# Designing a minibinder against chemotaxis protein CheX

The target is chemotaxis protein CheX from Eubacteriales.

Target sequence: MDANHVNPFLRAVELVLGQLGISDIKKGEVKVKDEMYVDRDITAFLGIVGEVKGNVFYSFDFQTAIKIVSCMVGMPVTELREFERSALAELANMITGNAVGGLKGFRDLDITPPSVIMGHDIFFVMGTVPTLMISIESSVGVIEVNFGLES

Starting binder: MEKFYVNVTLFYSKKSNKLHVVIKIIIEDDDDEKEYYTLGLEFNKDENVEVEIFDDKRGNIIRIIIKTSDDGEKVIVTVIINKETYVFEFKI

This is the structural model for those sequences.
């Protein structure tokens, strides 16, 4: 587990949410998980491939997701239908794209298209790599980032 | 000479007895043009799954084999692209 991966993701979240007018970005809890259990409402996830590889997961409570999508589309939304879930997928893509640019010393990195699932009580299995969780606080709520990366 | 990148995510929910795997494949050609494929599969624990044979736009043959270990504690996902094999092991 390389703690040097925390700051690129924190900065990427700050940058991308800042572009949406979302403020008060603070690093909350950081911990290593034995299993990647997520008790949130919606998760966008994608892979990193190349010299660094693994999975990254962005999990949101419903109200946090609604507020973020409202900022992205410029008007209030009240549901997370296909279009709104696509917006969260794009958010994950923007954050991860920026974060991989901050992974110093590695080349030939790419990211996969994102996927989005809705549901509580989900276990994501990270293979043999320990999972790092970063709780990121913001004016719209908490964004829980879970990832397991190896090089 | 094509390059292949394979990413595999496995997940499950307490509300379901099914396991879900998402397999994402990036194919990069000599001109650095990339194509992306995403495959979602669900299966029961201890179920052996072989999902065989789809050609991408370039005629690559992709095979997916999912097996549960004998002790039931691991899921092994094998992705075969032509003659190249990518193995992913998940402790469940």

All structures here are computed rather than measured, so read every effect on binding as a prediction.

## Binder strand 3 and the target's Pro113

Trial 1 changes the binder's threonine 38 to valine. The threonine has no steady contact with the target. With this change, the binder is predicted to bind more readily. Val38 rests against the target's Pro113, probably because a methyl suits the nonpolar ring better than a hydroxyl does. This design becomes the parent, the base for further changes.

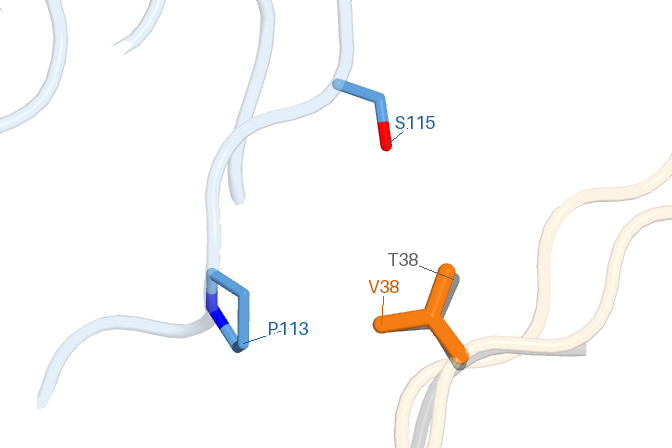
Threonine 38 to valine, with the old side chain gray, the new one orange, and the target's Pro113 and Ser115 blue. These views use one predicted model apiece and draw its polar contacts as dashes; the discussion ignores those that don't recur across predictions.

Trial 2 takes that Pro113 contact, valine 38, to leucine. The predicted consequence for complex formation is a large loss. Leu38 leaves the proline and only grazes the target's Ser115, suggesting that a short, beta-branched shape fits better. Valine stays.

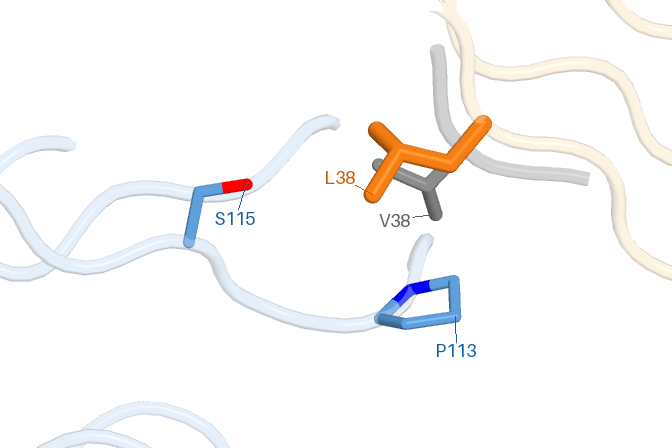
Valine 38 to leucine, near the target's Pro113 and Ser115.

Trial 3 changes tyrosine 36, which also lies against the target's Pro113, to glycine. For this binder, the change is predicted to hinder binding. Gly36 makes no steady contact, though the binder's Lys34 settles against the target's Asp110. Uncovering the proline is the likely cost, and glycine may also loosen the strand. The parent stands.

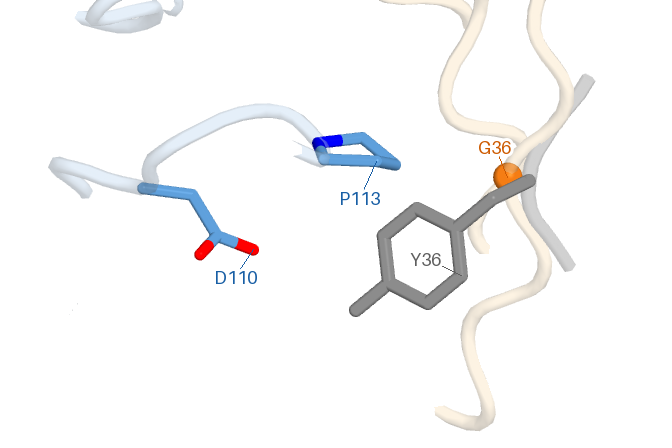
Tyrosine 36 to glycine, with the target's Asp110 and Pro113.

## Across the binder's sheet

Trial 4 combines serine 13 to phenylalanine, lysine 24 to glutamine and isoleucine 26 to leucine. On the target, the serine brushes Asp121, while the lysine hydrogen-bonds to Ser115 and the backbones of Phe45 and Pro113. Lysine and isoleucine both touch the target's Thr112. The resulting binder is predicted to bind far less readily and is dropped.

Phe13 reaches the target's Ile117 and Ile122, and Leu26 shifts to its Asp110. Gln24 loses the bonds to Phe45 and Ser115, and the binder's Asn7 and Val8 lose backbone-mediated bonds too. The thinner network around position 24 is a plausible cause, but no change is isolated.

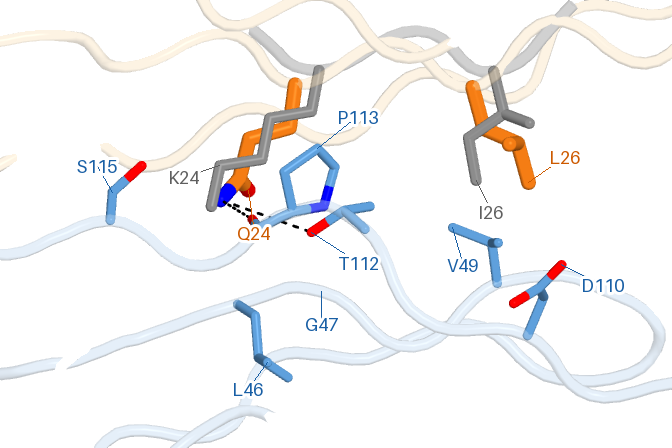
Lysine 24 to glutamine and isoleucine 26 to leucine, by the target's Asp110, Thr112, Pro113 and Ser115.

Trial 5 changes tyrosine 36, against the target's Pro113, to leucine. The modelled result is a loss for complex formation, so tyrosine remains. Leu36 still touches the proline. Since glycine also falls short, I infer that the flat aromatic face matters, as such rings stack well on proline.

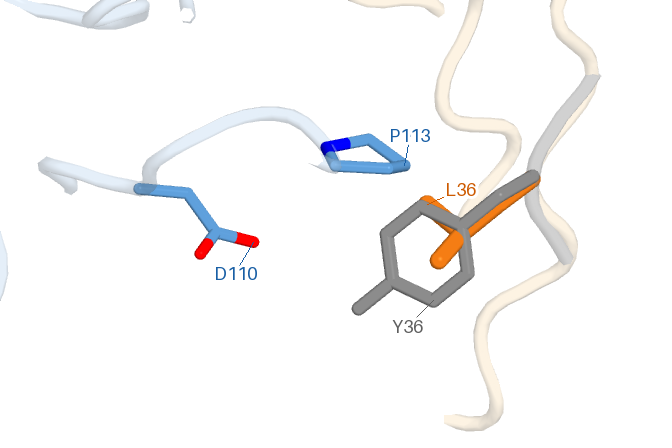
Tyrosine 36 to leucine, with the target's Asp110 and Pro113.

Trial 6 changes lysine 91, which just grazes the target's Val125, to glutamate. This is predicted to be about neutral for binding and is not kept. Glu91 is equally peripheral, which probably explains why reversing the charge matters so little.

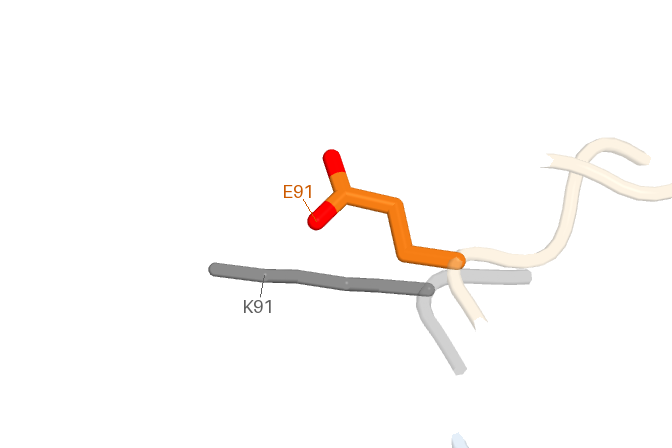
Lysine 91 to glutamate, with no target residue close enough to draw.

Trial 7 combines serine 13 to phenylalanine, lysine 24 to glutamine and valine 87 to isoleucine. The serine skims the target's Asp121, the lysine makes its hydrogen-bond network, and the valine has no steady contact. This binder is expected to bind far less readily, and the parent stays.

Phe13 meets the target's Ile117, Gly119 and Ile122, while Ile87 stays off the interface. Gln24 keeps the Ser115 bond but again misses the Phe45 backbone. Suspicion falls on the changes shared with trial 4, at positions 13 and 24.

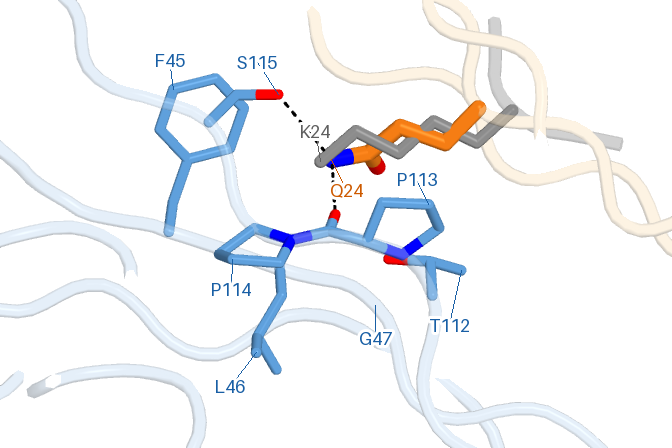
Lysine 24 to glutamine, near the target's Phe45, Thr112, Pro113 and Ser115.

Trial 8 changes phenylalanine 90, which leans on the target's Val125, to valine. The predicted effect on complex formation is a loss, so phenylalanine is retained. Val90 still reaches Val125, but presumably buries less nonpolar surface.

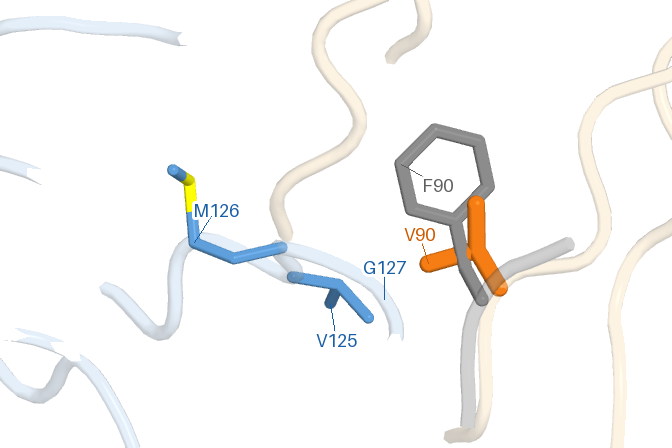
Phenylalanine 90 to valine, beside the target's Val125, Met126 and Gly127.

## Binder strand 1 and its neighbours

Trial 9 combines threonine 9 to valine, serine 13 to phenylalanine and lysine 15 to glycine. The threonine touches the target's Phe45 and Phe57 and hydrogen-bonds to its Asn55. The serine and lysine skim the target's Asp121, the lysine also His120. Together, the changes are predicted to help binding, and all three enter the parent.

Val9 keeps both aromatic contacts without the hydrogen bond, Phe13 covers the target's Gly119 and Ile122, and Gly15 has no steady contact. Added nonpolar burial may be responsible, though no single change can be credited. Phe13 is evidently tolerable, which points toward Gln24 in trials 4 and 7. The binder's Asn7 and Val8 lose their backbone-mediated bonds here too, so that loss alone is unlikely to explain those trials.

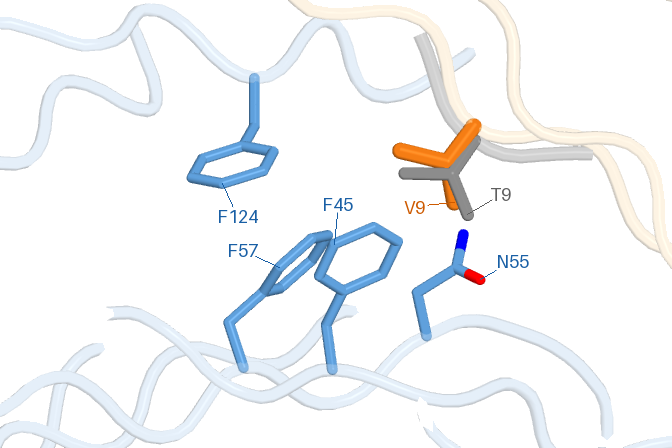
Threonine 9 to valine, among the target's Phe45, Asn55, Phe57 and Phe124.

Trial 10 changes valine 22, which touches the target's Phe45, to isoleucine. The binder is predicted to bind about as before. Ile22 makes the same contact, its extra carbon apparently adding little. Valine stays.

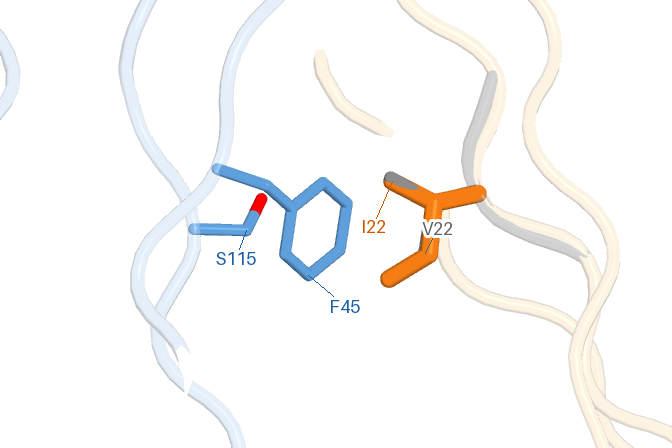
Valine 22 to isoleucine, near the target's Phe45 and Ser115.

Trial 11 combines tyrosine 12 to arginine, histidine 20 to asparagine and lysine 91 to glutamate. The tyrosine pairs backbone to backbone with the target's Phe123 and touches both it and Val125. The histidine has no steady contact, and the lysine grazes Val125. The computed consequence is no real difference in complex formation, and the parent is unchanged.

Arg12 loses Val125 but keeps its Phe123 contacts, while Asn20 and Glu91 remain peripheral. The backbone pairing may matter more than the ring.

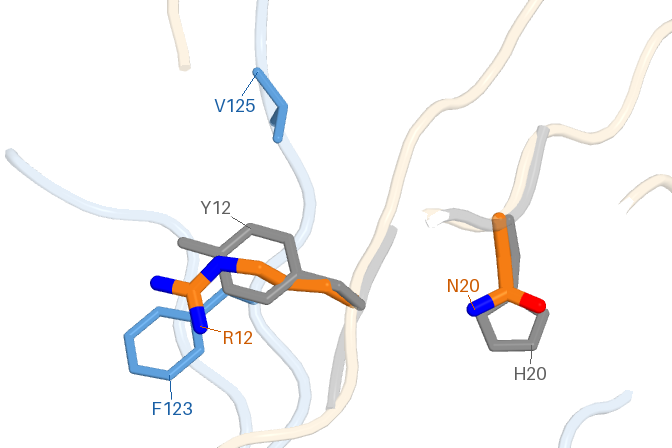
Tyrosine 12 to arginine and histidine 20 to asparagine, with the target's Phe123 and Val125.

Trial 12 changes lysine 14 to arginine. The lysine shares a backbone hydrogen bond with the target's Asp121 and lies along that residue and Phe123. The swap is predicted to be roughly neutral and is not adopted. Arg14 preserves these contacts and adds the target's Tyr37, so either long, basic side chain seems to serve.

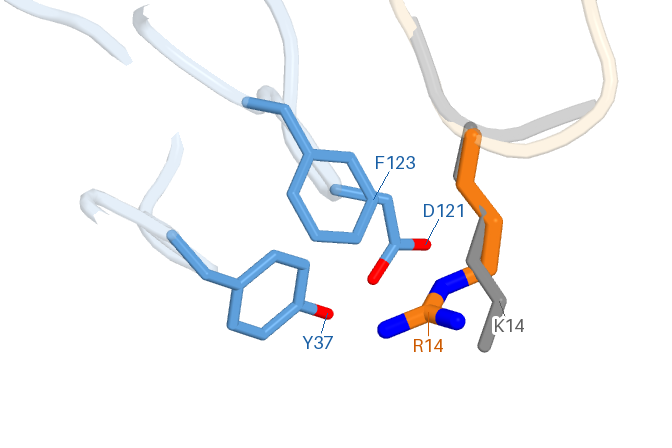
Lysine 14 to arginine, by the target's Tyr37, Asp121 and Phe123.

## The target's strands and its Pro113 loop

Trial 13 combines tyrosine 12 to arginine, lysine 24 to glutamine and tyrosine 36 to glycine. On the target, these residues respectively engage Phe123 and Val125, the polar site around Ser115, and Pro113. The binder is predicted to bind less readily, so the parent stands.

Arg12 again lets go of Val125, and Gly36 hardly reaches the proline. Gln24 keeps the lysine's hydrogen-bond partners and adds the target's Gly47 and Thr112. Gly36 is unfavorable alone and could explain the loss, so this says little against glutamine.

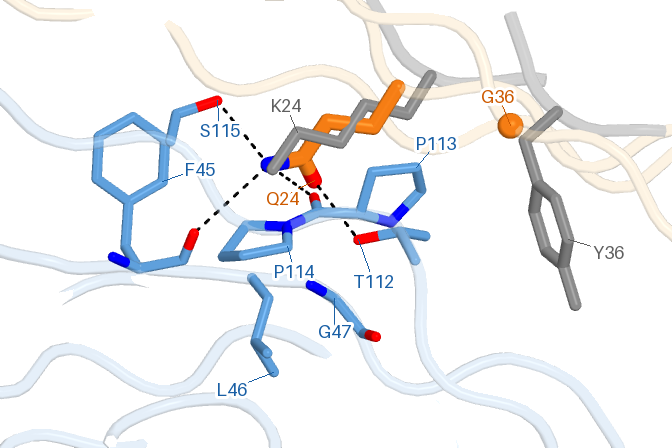
Lysine 24 to glutamine and tyrosine 36 to glycine, around the target's Phe45, Gly47, Thr112, Pro113 and Ser115.

Trial 14 changes lysine 91, at the fringe of the target's Val125, to tyrosine. The prediction for complex formation is essentially no difference, and lysine stays. Tyr91 also only skims Val125, so this position seems to offer little.

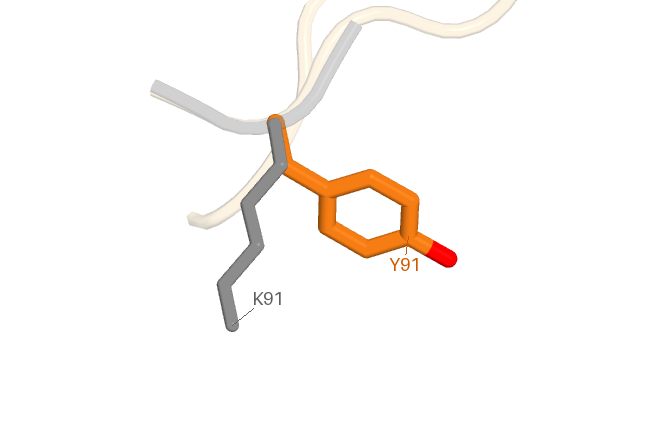
Lysine 91 to tyrosine, with no target residue near enough to show.

Trial 15 changes valine 9, against the target's Phe45 and Phe57, to asparagine. For this binder, that is predicted to be about neutral, and valine remains. Asn9 gives up Phe57 but hydrogen-bonds to the target's Asn55, plausibly an even trade.

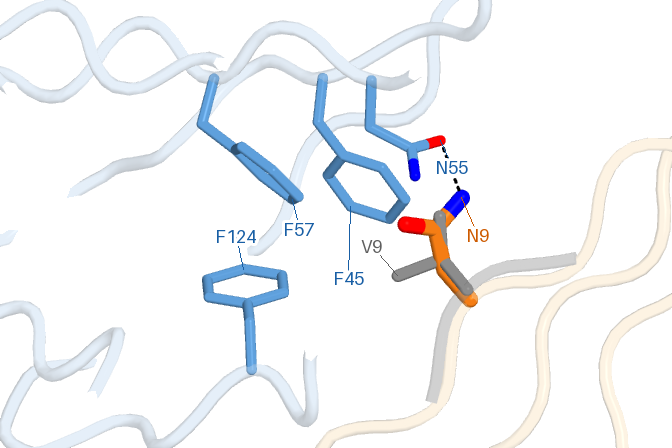
Valine 9 to asparagine, with the target's Phe45, Asn55, Phe57 and Phe124.

Trial 16 combines phenylalanine 13 to leucine, valine 22 to leucine and lysine 24 to arginine. On the target, the phenylalanine covers Gly119 and Ile122, the valine touches Phe45, and the lysine bonds to Phe45, Pro113 and Ser115. The binder is expected to bind less readily and is set aside.

Leu13 loses Gly119, Leu22 still meets Phe45, and Arg24 keeps the lysine's bonds while gaining contacts, including the target's Leu46. Crowding is conceivable, but the contacts do not clearly explain the loss.

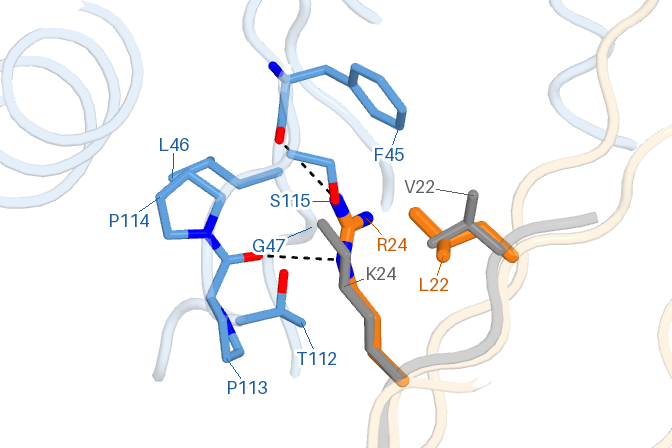
Lysine 24 to arginine and valine 22 to leucine, near the target's Phe45, Leu46, Thr112 and Ser115.

Trial 17 combines phenylalanine 13 to glutamine, phenylalanine 90 to tyrosine and lysine 91 to isoleucine. Phe13 covers the target's Gly119 and Ile122, Phe90 rests on its Val125, and Lys91 brushes that valine. The modelled consequence is little difference in complex formation, and the parent is retained.

Gln13 keeps Ile122 and hydrogen-bonds to the backbone of the target's His120, perhaps compensating for the lost ring. Tyr90 preserves the aromatic contact, and Ile91 stays marginal.

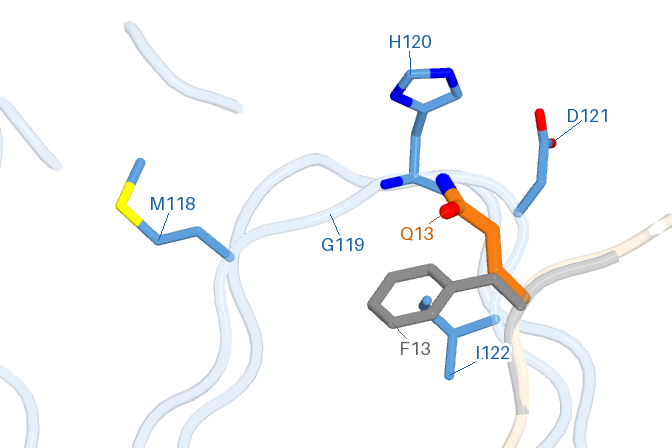
Phenylalanine 13 to glutamine, beside the target's Gly119, His120 and Ile122.

Trial 18 changes tyrosine 12 to proline. The tyrosine pairs with the backbone of the target's Phe123 and also touches Val125. This change is predicted to hinder binding severely and is discarded. The complex can no longer be modelled with confidence, so new contacts are unknown. Proline lacks a backbone NH and distorts strands, so it probably breaks the pairing that arginine preserves.

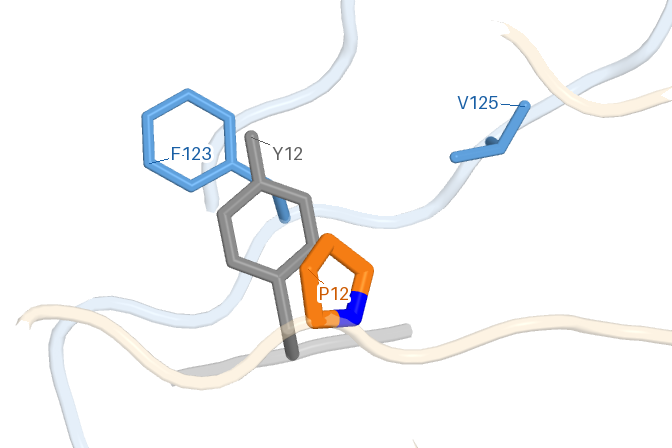
Tyrosine 12 to proline, with the target's Phe123 and Val125.

## What CheX wants from a binder

The best design comes from trial 9 and carries Val9, Phe13, Gly15 and Val38. It is predicted to bind better than the start, with a confidently modelled interface.

Final binder: MEKFYVNVVLFYFKGSNKLHVVIKIIIEDDDDEKEYYVLGLEFNKDENVEVEIFDDKRGNIIRIIIKTSDDGEKVIVTVIINKETYVFEFKI

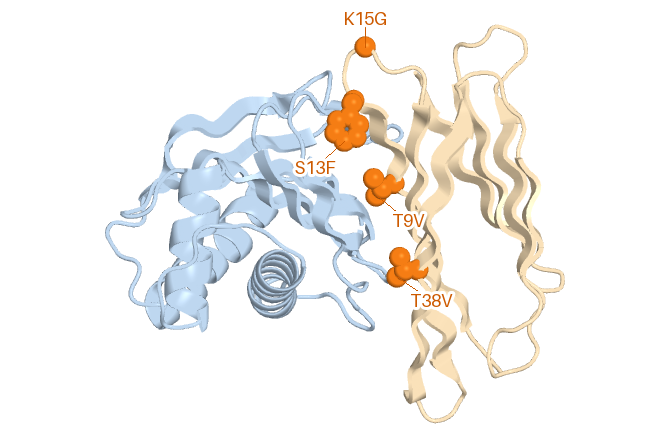
The final complex, with the target pale blue, the binder pale orange, and side chains that differ from the start as orange spheres.

The predictions favor an unbroken edge pairing, with the backbones of binder residues 10, 12 and 14 bonded to the target's Val125, Phe123 and Asp121. Side chains at 12 and 14 have some latitude, but proline at 12 should be avoided. The binder's Phe11, never varied, sits against the target's Ile117, Ile122 and Phe124.

Over the target's Pro113, the models prefer tyrosine at binder position 36 and valine at 38. Leucine at either, or glycine at 36, is disfavored. They also favor an aromatic ring at 90 against the target's Val125, and accept valine or isoleucine at 22 against its Phe45. Lysine is the safest choice at 24, since every design replacing it is predicted to bind worse, although always alongside other changes.

Binder positions 9 and 13 appear to accept either a nonpolar contact or a polar side chain that finds a hydrogen bond, while position 91 makes little predicted difference.